Mutating a nanobody against a Paenibacillus HEPN domain-containing protein

The target was a HEPN domain-containing protein from Paenibacillus, possibly just one domain of it, and the binder was a 114-residue nanobody. All structures and effects described here were predicted by computation at the binding interface, not measured.

Target sequence: MVEIKERLLVLKMHEDVCYSICLYMLQCETMACEAAKAALYNLMKCDSFFVEDSHTKSILLRKESMKCALQLVKLKS

Starting design: QVQLVESGGGLVQAGGSLRLSCAASGSLSSAAIMGWYRQAPGKQRELVAAILRDGITGYADSVKGRFTLSRDNAKNTVYLQMNSLKPEDTAVYYCNVKQGRLYWGQGTQVTVSS

Predicted complex (target, then binder):
Amino acid sequence: MVEIKERLLVLKMHEDVCYSICLYMLQCETMACEAAKAALYNLMKCDSFFVEDSHTKSILLRKESMKCALQLVKLKS
Amino acid sequence: QVQLVESGGGLVQAGGSLRLSCAASGSLSSAAIMGWYRQAPGKQRELVAAILRDGITGYADSVKGRFTLSRDNAKNTVYLQMNSLKPEDTAVYYCNVKQGRLYWGQGTQVTVSS
């Protein structure tokens, strides 16, 4: 198990990419922040994410960011 | 500096298909996000589909299963294949690219008649 402190450092490294995807999809800073927080929270709870290599982590983060943004797009419509 | 050239819009009967394309000129970095938005009269502009450099795609629920987004990175071009078109798909479709800033195309009209 990866320790909580290390998990937070890993997620912090990906915050900007996560927010950038959410902002593109939502075109709203407030909603992008909500979606990005949701994505990072979901990954924080995913034990398997933290044992993946750097390339796989990047893919999984981008997929989760897009998923969370789309959930908010759906609620808007 | 990025310029966007949109094509493929037009008039089609319900149930028909159209293929939109958007070519981005200039230097697109490996970080670019590309996609399509649309705006129907009297409505807010809404996301249709987005595609990341590595091919990861996302679709709005209203178009999922009917529209397919793809990109050709060598040509800096994104394609939106629109099948099973409905009158509610009628809108101006805008190509949108993120490379640091957001860049918008001029839009192409898609009209779906019943």

Residues are numbered sequentially along each chain, not by an antibody scheme. The starting design sat against a mostly helical surface. Binder Ile33, Ala50, Asn96, Lys98 and Leu102 surrounded target Tyr24, which also made backbone hydrogen bonds with binder Gly35, Tyr37 and Asn96. Binder Tyr37, Asn96 and Trp104 met target Gln27, and binder Leu47 rested against target Met25. In CDR2, Leu52 and Ile56 lay along the target helix bearing Arg62 and Met66. Salt bridges joined binder Asp54 to target Arg62 and binder Asp61 to target Lys74.

Each step mutated the working design, meaning the best binder up to that point, and was compared with it.

Step 1. Asp54Val, applied to CDR2, yielded a far looser binder in the prediction. The aspartate had formed a salt bridge with target Arg62, and the valine variant could not be placed reliably. A branched, hydrophobic side chain probably suited this charged neighborhood poorly.

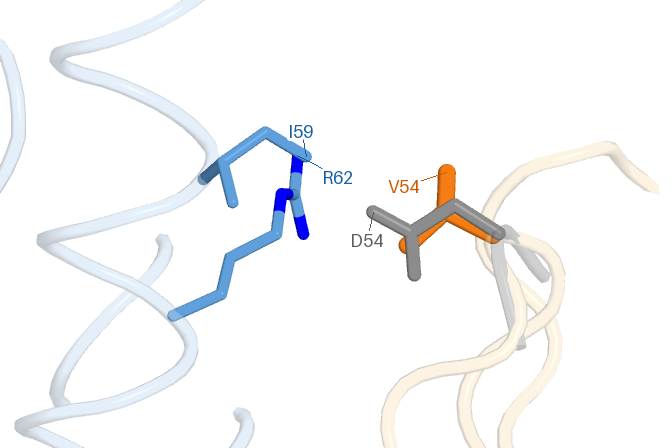
Asp54Val near target Ile59 and Arg62, with the old side chain gray, the new one orange and target residues blue. Each close-up shows one of several predicted models, with close polar atoms joined by dashes; the text counts only contacts that most of the models share.

Step 2. With Lys98Glu in CDR3, the modelled binder underperformed the working design. Lysine had lain against target Ser20 and Tyr24, while glutamate kept only the Tyr24 contact. A negative charge may be unwelcome beside that aromatic ring.

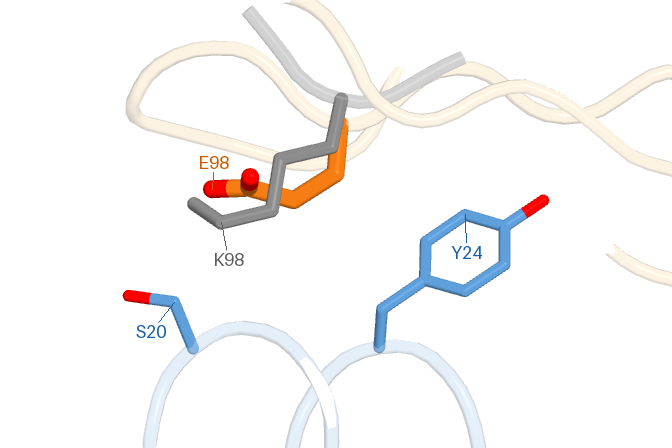
Lys98Glu with target Ser20 and Tyr24.

Step 3. On this prediction, Asp54Asn would make binding stronger. The salt bridge with target Arg62 disappeared, and asparagine only grazed target Ile59 and Arg62. The contacts did not explain the gain, but they suggested that a small polar side chain could serve here without a charge. Asn54 entered the working design.

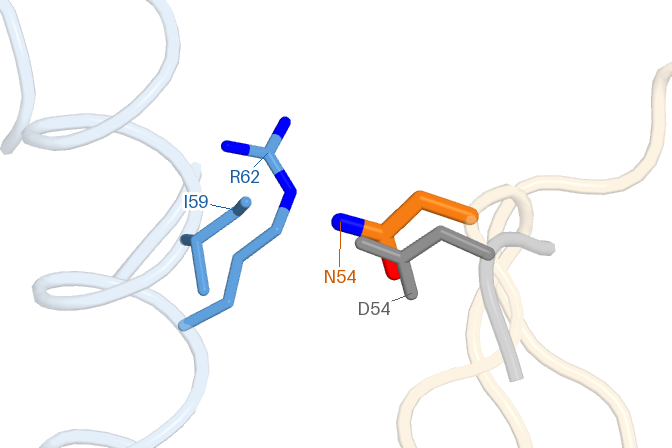
Asp54Asn with target Ile59 and Arg62.

Step 4. For predicted binding, Asn96His in CDR3 was very harmful. Asparagine had nestled against target Tyr24, shared a backbone hydrogen bond with it and hydrogen-bonded to target Gln27. The variant gave no dependable complex, so it could not show which of these contacts, if any, histidine had disturbed.

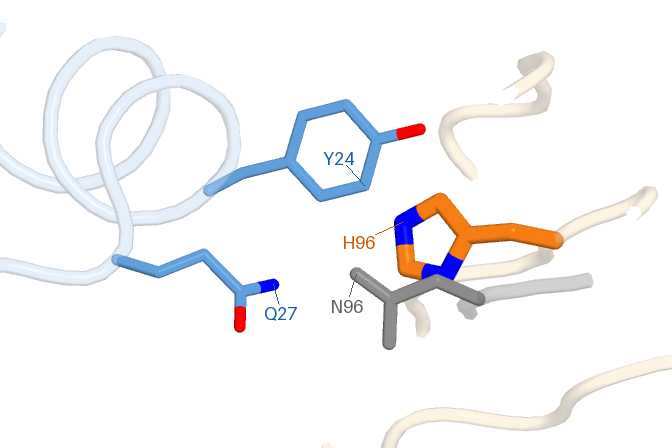
Asn96His with target Tyr24 and Gln27.

Step 5. Tyr59Phe, in CDR2, yielded a binder predicted to be much looser. Both rings only brushed target Leu70, leaving the loss unexplained by contacts. The missing hydroxyl may have mattered within the nanobody itself.

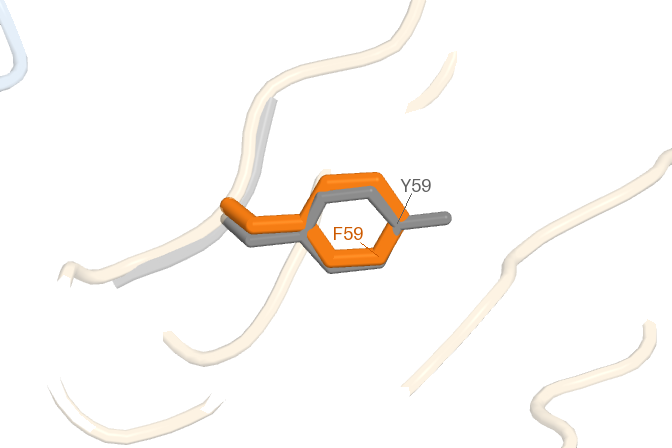
Tyr59Phe, with no target residue close enough to be drawn.

Step 6. When Ile56Asp, Val97Ala and Leu102Phe were assessed together, the modelled binder fell far short of the working design. Ile56 in CDR2 had leaned on target Ile59, Arg62 and Lys63; in CDR3, Val97 had skimmed target Tyr24 and Leu102 had pressed against it. The variant's placement was uncertain. Losing the hydrophobic surface of Ile56 was one possible cause, but the three effects could not be separated.

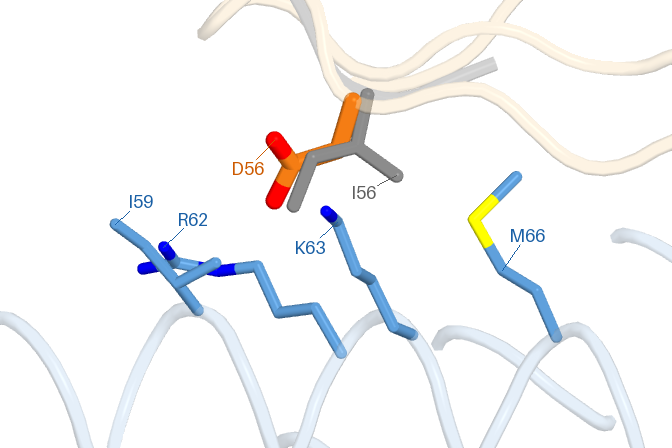
Ile56Asp with target Ile59, Arg62, Lys63 and Met66.

Step 7. On this prediction, Ile33Tyr with Thr57Gln would make binding far weaker. Ile33 in CDR1 had fitted against target Ile21 and Tyr24, whereas Thr57 in CDR2 had only a glancing contact with target Met66. No trustworthy arrangement emerged. Tyrosine may have been too bulky, though either mutation could have been responsible.

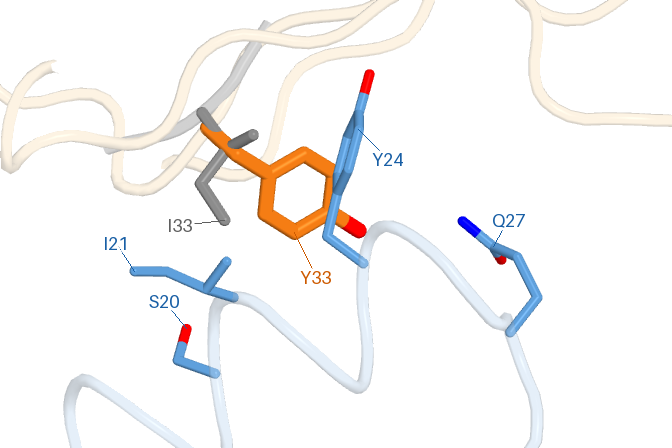
Ile33Tyr laid onto the earlier design's pose, with target Ser20, Ile21, Tyr24 and Gln27.

Step 8. For computed binding, Ile33Thr with Leu52Tyr was strongly detrimental. Both original side chains had touched target Ile21, and Leu52 had also reached target Arg62 and Met66. The variant did not dock convincingly. A more polar residue at one position and a larger one at the other plausibly spoiled a shared hydrophobic patch.

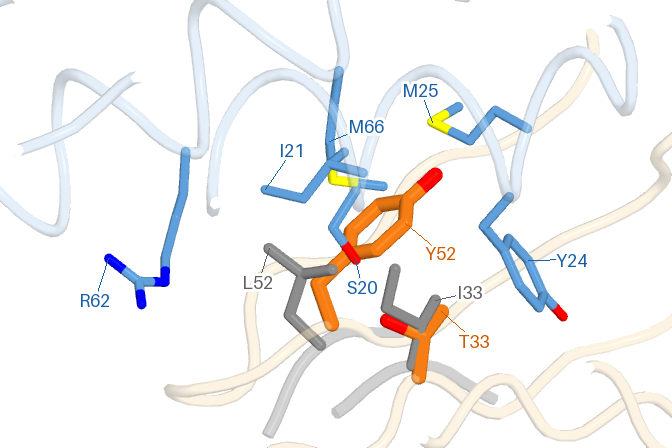
Leu52Tyr and Ile33Thr laid onto the earlier design's pose, with target residues including Ile21, Tyr24, Arg62 and Met66.

Step 9. Ala31Leu, applied to CDR1, yielded a much looser predicted binder. Alanine had made no lasting contact, and leucine just reached target Val17 and Arg62. Meanwhile, binder Asn96 traded its backbone hydrogen bond with target Tyr24 for a different hydrogen bond to that residue, and lost its bond to target Gln27. Added bulk at the edge may have shifted the center of the interface.

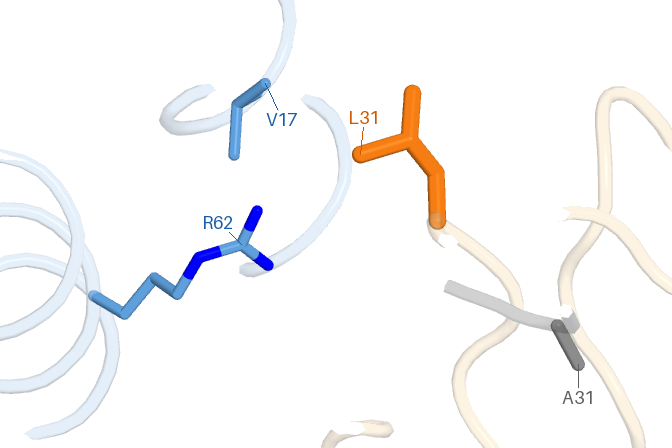
Ala31Leu with target Val17 and Arg62, the old binder laid onto the new pose.

Step 10. With Arg101Lys in CDR3, the modelled binder performed like the working design. Neither side chain engaged the target consistently, and the positive charge was conserved. The mutation was not kept.

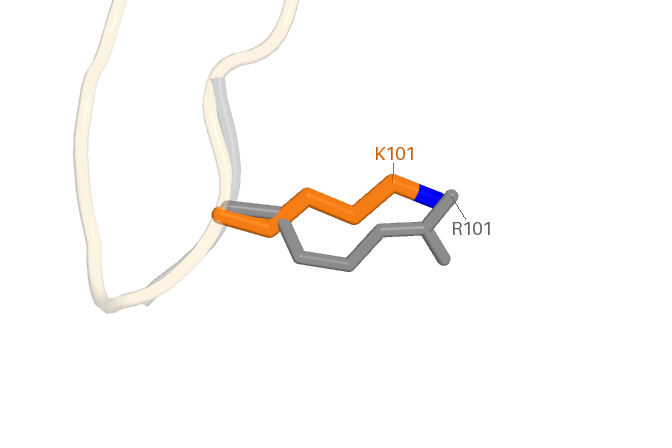
Arg101Lys, with no target residue near enough to be shown.

Step 11. On this prediction, Tyr59His with Leu102Asp would weaken binding greatly. Tyr59 had lightly touched target Leu70, and Leu102 had rested on target Tyr24. The new complex could not be modelled reliably. Position 59 had already proved sensitive, and a negative charge near target Tyr24 may have added to the harm.

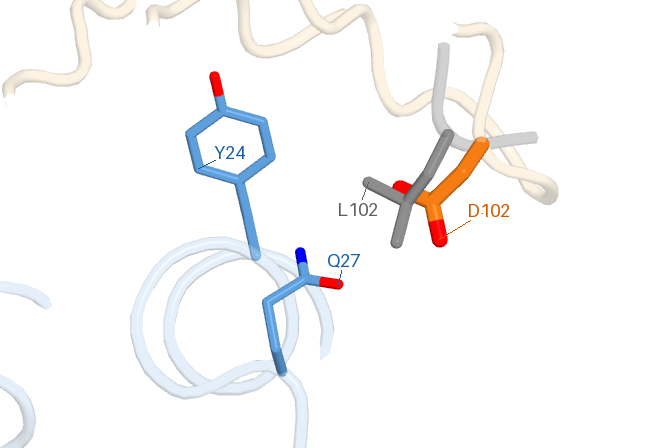
Leu102Asp with target Tyr24 and Gln27.

Step 12. For predicted binding, Thr57Met was very damaging. Threonine had only grazed target Met66, yet the variant found no dependable placement. So light a contact did not explain this; the short, branched threonine may have helped hold CDR2 in shape.

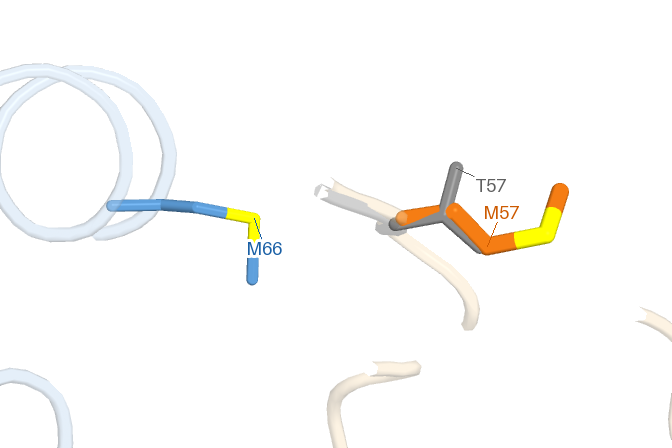
Thr57Met with target Met66.

Step 13. Thr57Met with Asn96Leu yielded a far looser binder in the model, with its position unresolved. Leucine could not offer the side-chain hydrogen bonding of Asn96, which had been linked to target Gln27. However, Thr57Met alone had done comparable damage, so this step said little about leucine.

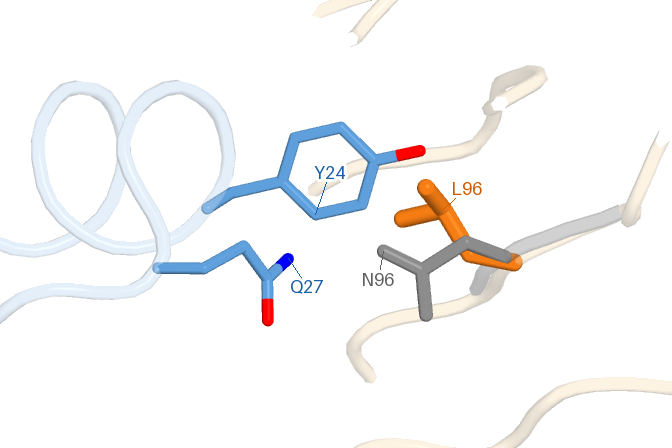
Asn96Leu laid onto the earlier design's pose, with target Tyr24 and Gln27.

Step 14. Assessed with Asn54Asp and Lys98Tyr, the binder was predicted to perform about as well as the working design. Asp54 restored the salt bridge with target Arg62, while Tyr98 kept the contact with target Tyr24 but not Ser20. Binder Leu47 gained contact with target Val73, and binder Ile56 lost its hold on target Ile59. Since aspartate had earlier trailed asparagine, tyrosine may have offset that cost. Neither mutation was kept.

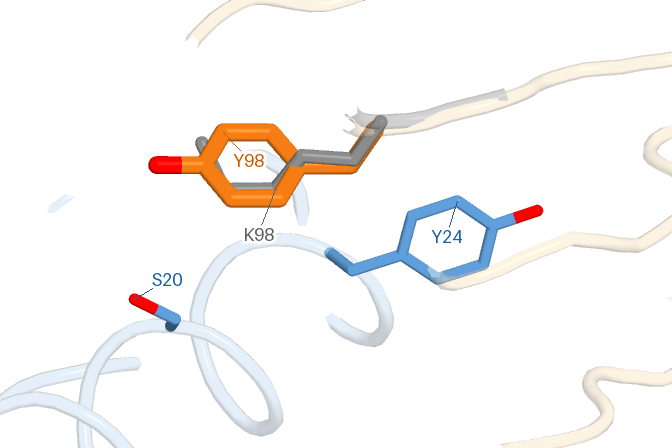
Lys98Tyr with target Ser20 and Tyr24.

Step 15. On this prediction, Asn96His with Gln99Asn would make binding stronger. Histidine preserved asparagine's contact and backbone hydrogen bond with target Tyr24, along with the hydrogen bond to target Gln27. Position 99 had no stable target contact before or after, and binder Leu102 eased away from target Tyr24. Because Asn96His alone had fared badly in the same background, Asn99 may have helped CDR3 accommodate the ring, though it was never tested by itself. Both mutations were carried forward.

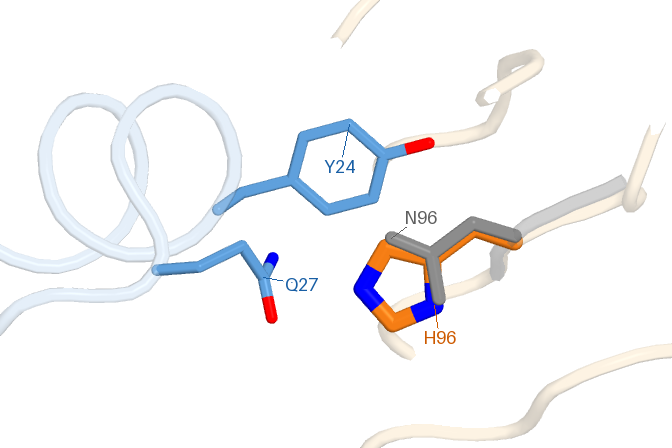
Asn96His beside target Tyr24 and Gln27.

Step 16. For computed binding, the combination of Gly35Arg, Thr57Asn and Val97Ser was very harmful. Gly35 in CDR1 had shared a backbone hydrogen bond with target Tyr24, while Thr57 and Val97 had only brushed target Met66 and Tyr24, respectively. No credible complex resulted. Arginine probably lacked room where glycine had sat, but the other two mutations may also have contributed.

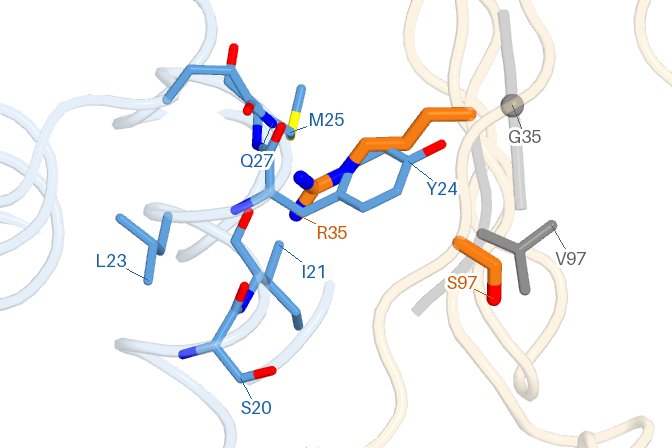
Gly35Arg and Val97Ser laid onto the earlier design's pose, with target residues including Ile21, Tyr24, Met25 and Gln27.

Step 17. Ala50Tyr, Leu52Val and Asn54Met, applied together to CDR2, yielded a binder predicted to be far looser. Ala50 had abutted target Tyr24, Leu52 had spanned target Ile21, Arg62 and Met66, and Asn54 had skimmed target Ile59 and Arg62. The variant could not be positioned with confidence. Crowding at 50, shorter reach at 52 and lost polarity at 54 were all possible causes.

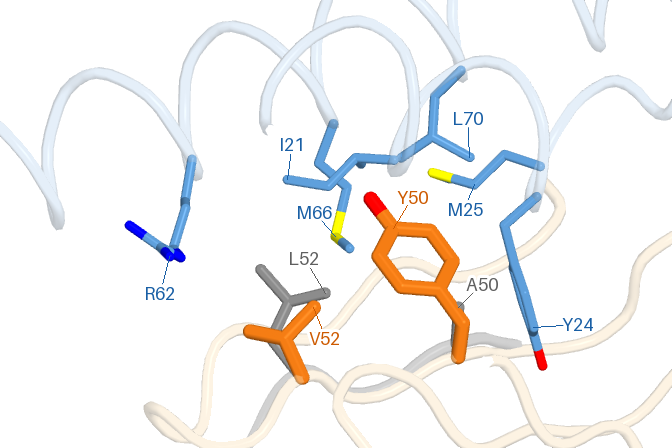
Ala50Tyr and Leu52Val laid onto the earlier design's pose, with target residues including Ile21, Tyr24, Arg62 and Met66.

Step 18. With Ser30Asp, Arg53Gly and Leu102Pro, the modelled binder outperformed the working design. Positions 30 in CDR1 and 53 in CDR2 made no persistent target contact in either form. Proline gave up leucine's faint contact with target Tyr24, and binder Tyr37 lost its hydrogen bond to target Gln27. The contacts did not account for the gain, which may have come from loop shape or a more negative charge near the target's basic residues. All three mutations were kept.

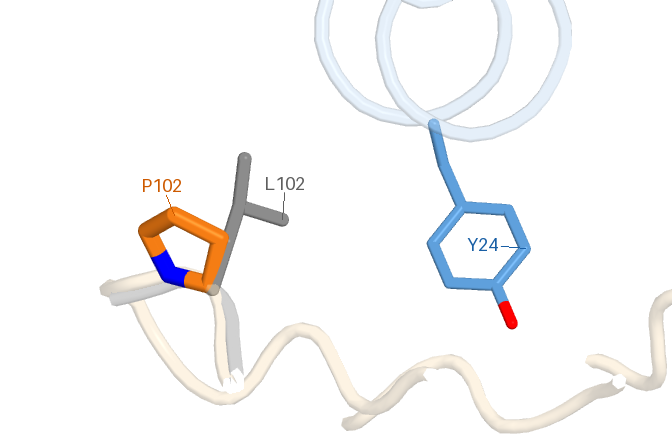
Leu102Pro with target Tyr24.

Step 19. On this prediction, Ile33Leu with Gly35Ser would make binding much weaker. Ile33 had fitted against target Ile21 and Tyr24, and Gly35 had made its backbone hydrogen bond with that tyrosine. Although both changes were modest, the variant had no reliable placement, suggesting that at least one of these positions demanded a precise shape.

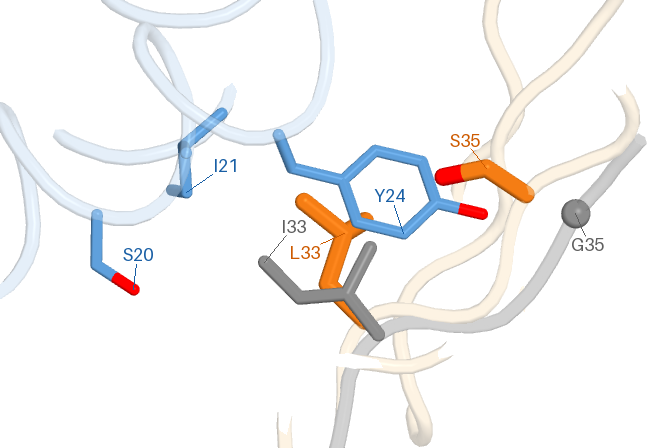
Ile33Leu and Gly35Ser laid onto the earlier design's pose, with target Ser20, Ile21 and Tyr24.

The best design was the one from step 18, carrying Ser30Asp, Arg53Gly, Asp54Asn, Asn96His, Gln99Asn and Leu102Pro. It was predicted to bind far better than the starting design, through a confidently modelled interface.

Final design: QVQLVESGGGLVQAGGSLRLSCAASGSLSDAAIMGWYRQAPGKQRELVAAILGNGITGYADSVKGRFTLSRDNAKNTVYLQMNSLKPEDTAVYYCHVKNGRPYWGQGTQVTVSS

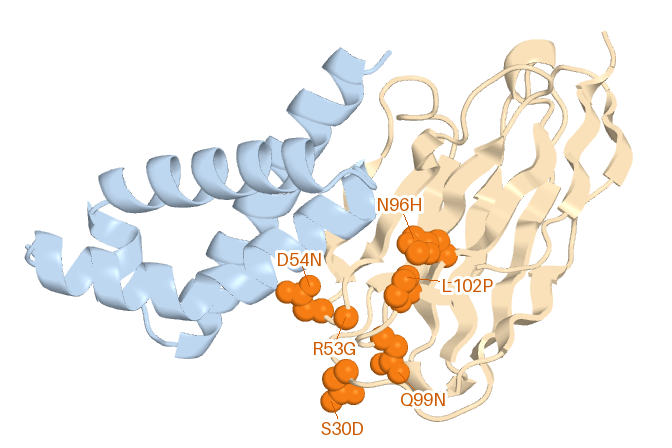
The final complex, with the target pale blue, the binder pale orange and side chains that differ from the start as orange spheres.

The predictions favored a close fit around target Tyr24: small residues at binder Gly35 and Ala50, hydrophobic Ile33 and Leu52 against target Ile21, and lysine or possibly tyrosine at binder position 98. Binder position 96 suited a side chain able to hydrogen-bond with target Gln27, either asparagine or, when accompanied by Asn99, histidine. Binder Ile56 lay against target Lys63, and neutral, polar asparagine was preferred at 54. The framework contacts were never varied: binder Tyr37 bonded to the backbone of target Tyr24 and Met25, Leu47 covered target Met25 and Val73, Trp104 met target Gln27, and Asp61 paired with target Lys74.

Among single mutations, the predictions disfavored leucine at binder position 31, valine at 54, methionine at 57, phenylalanine at 59, glutamate at 98 and histidine at 96 on its own. Every variant altering binder position 33, 35, 50, 52 or 56 also fared badly, though always alongside other mutations. What the predictions favored overall was to preserve the snug core and vary the surrounding loops, remembering that even lightly contacting residues could matter greatly.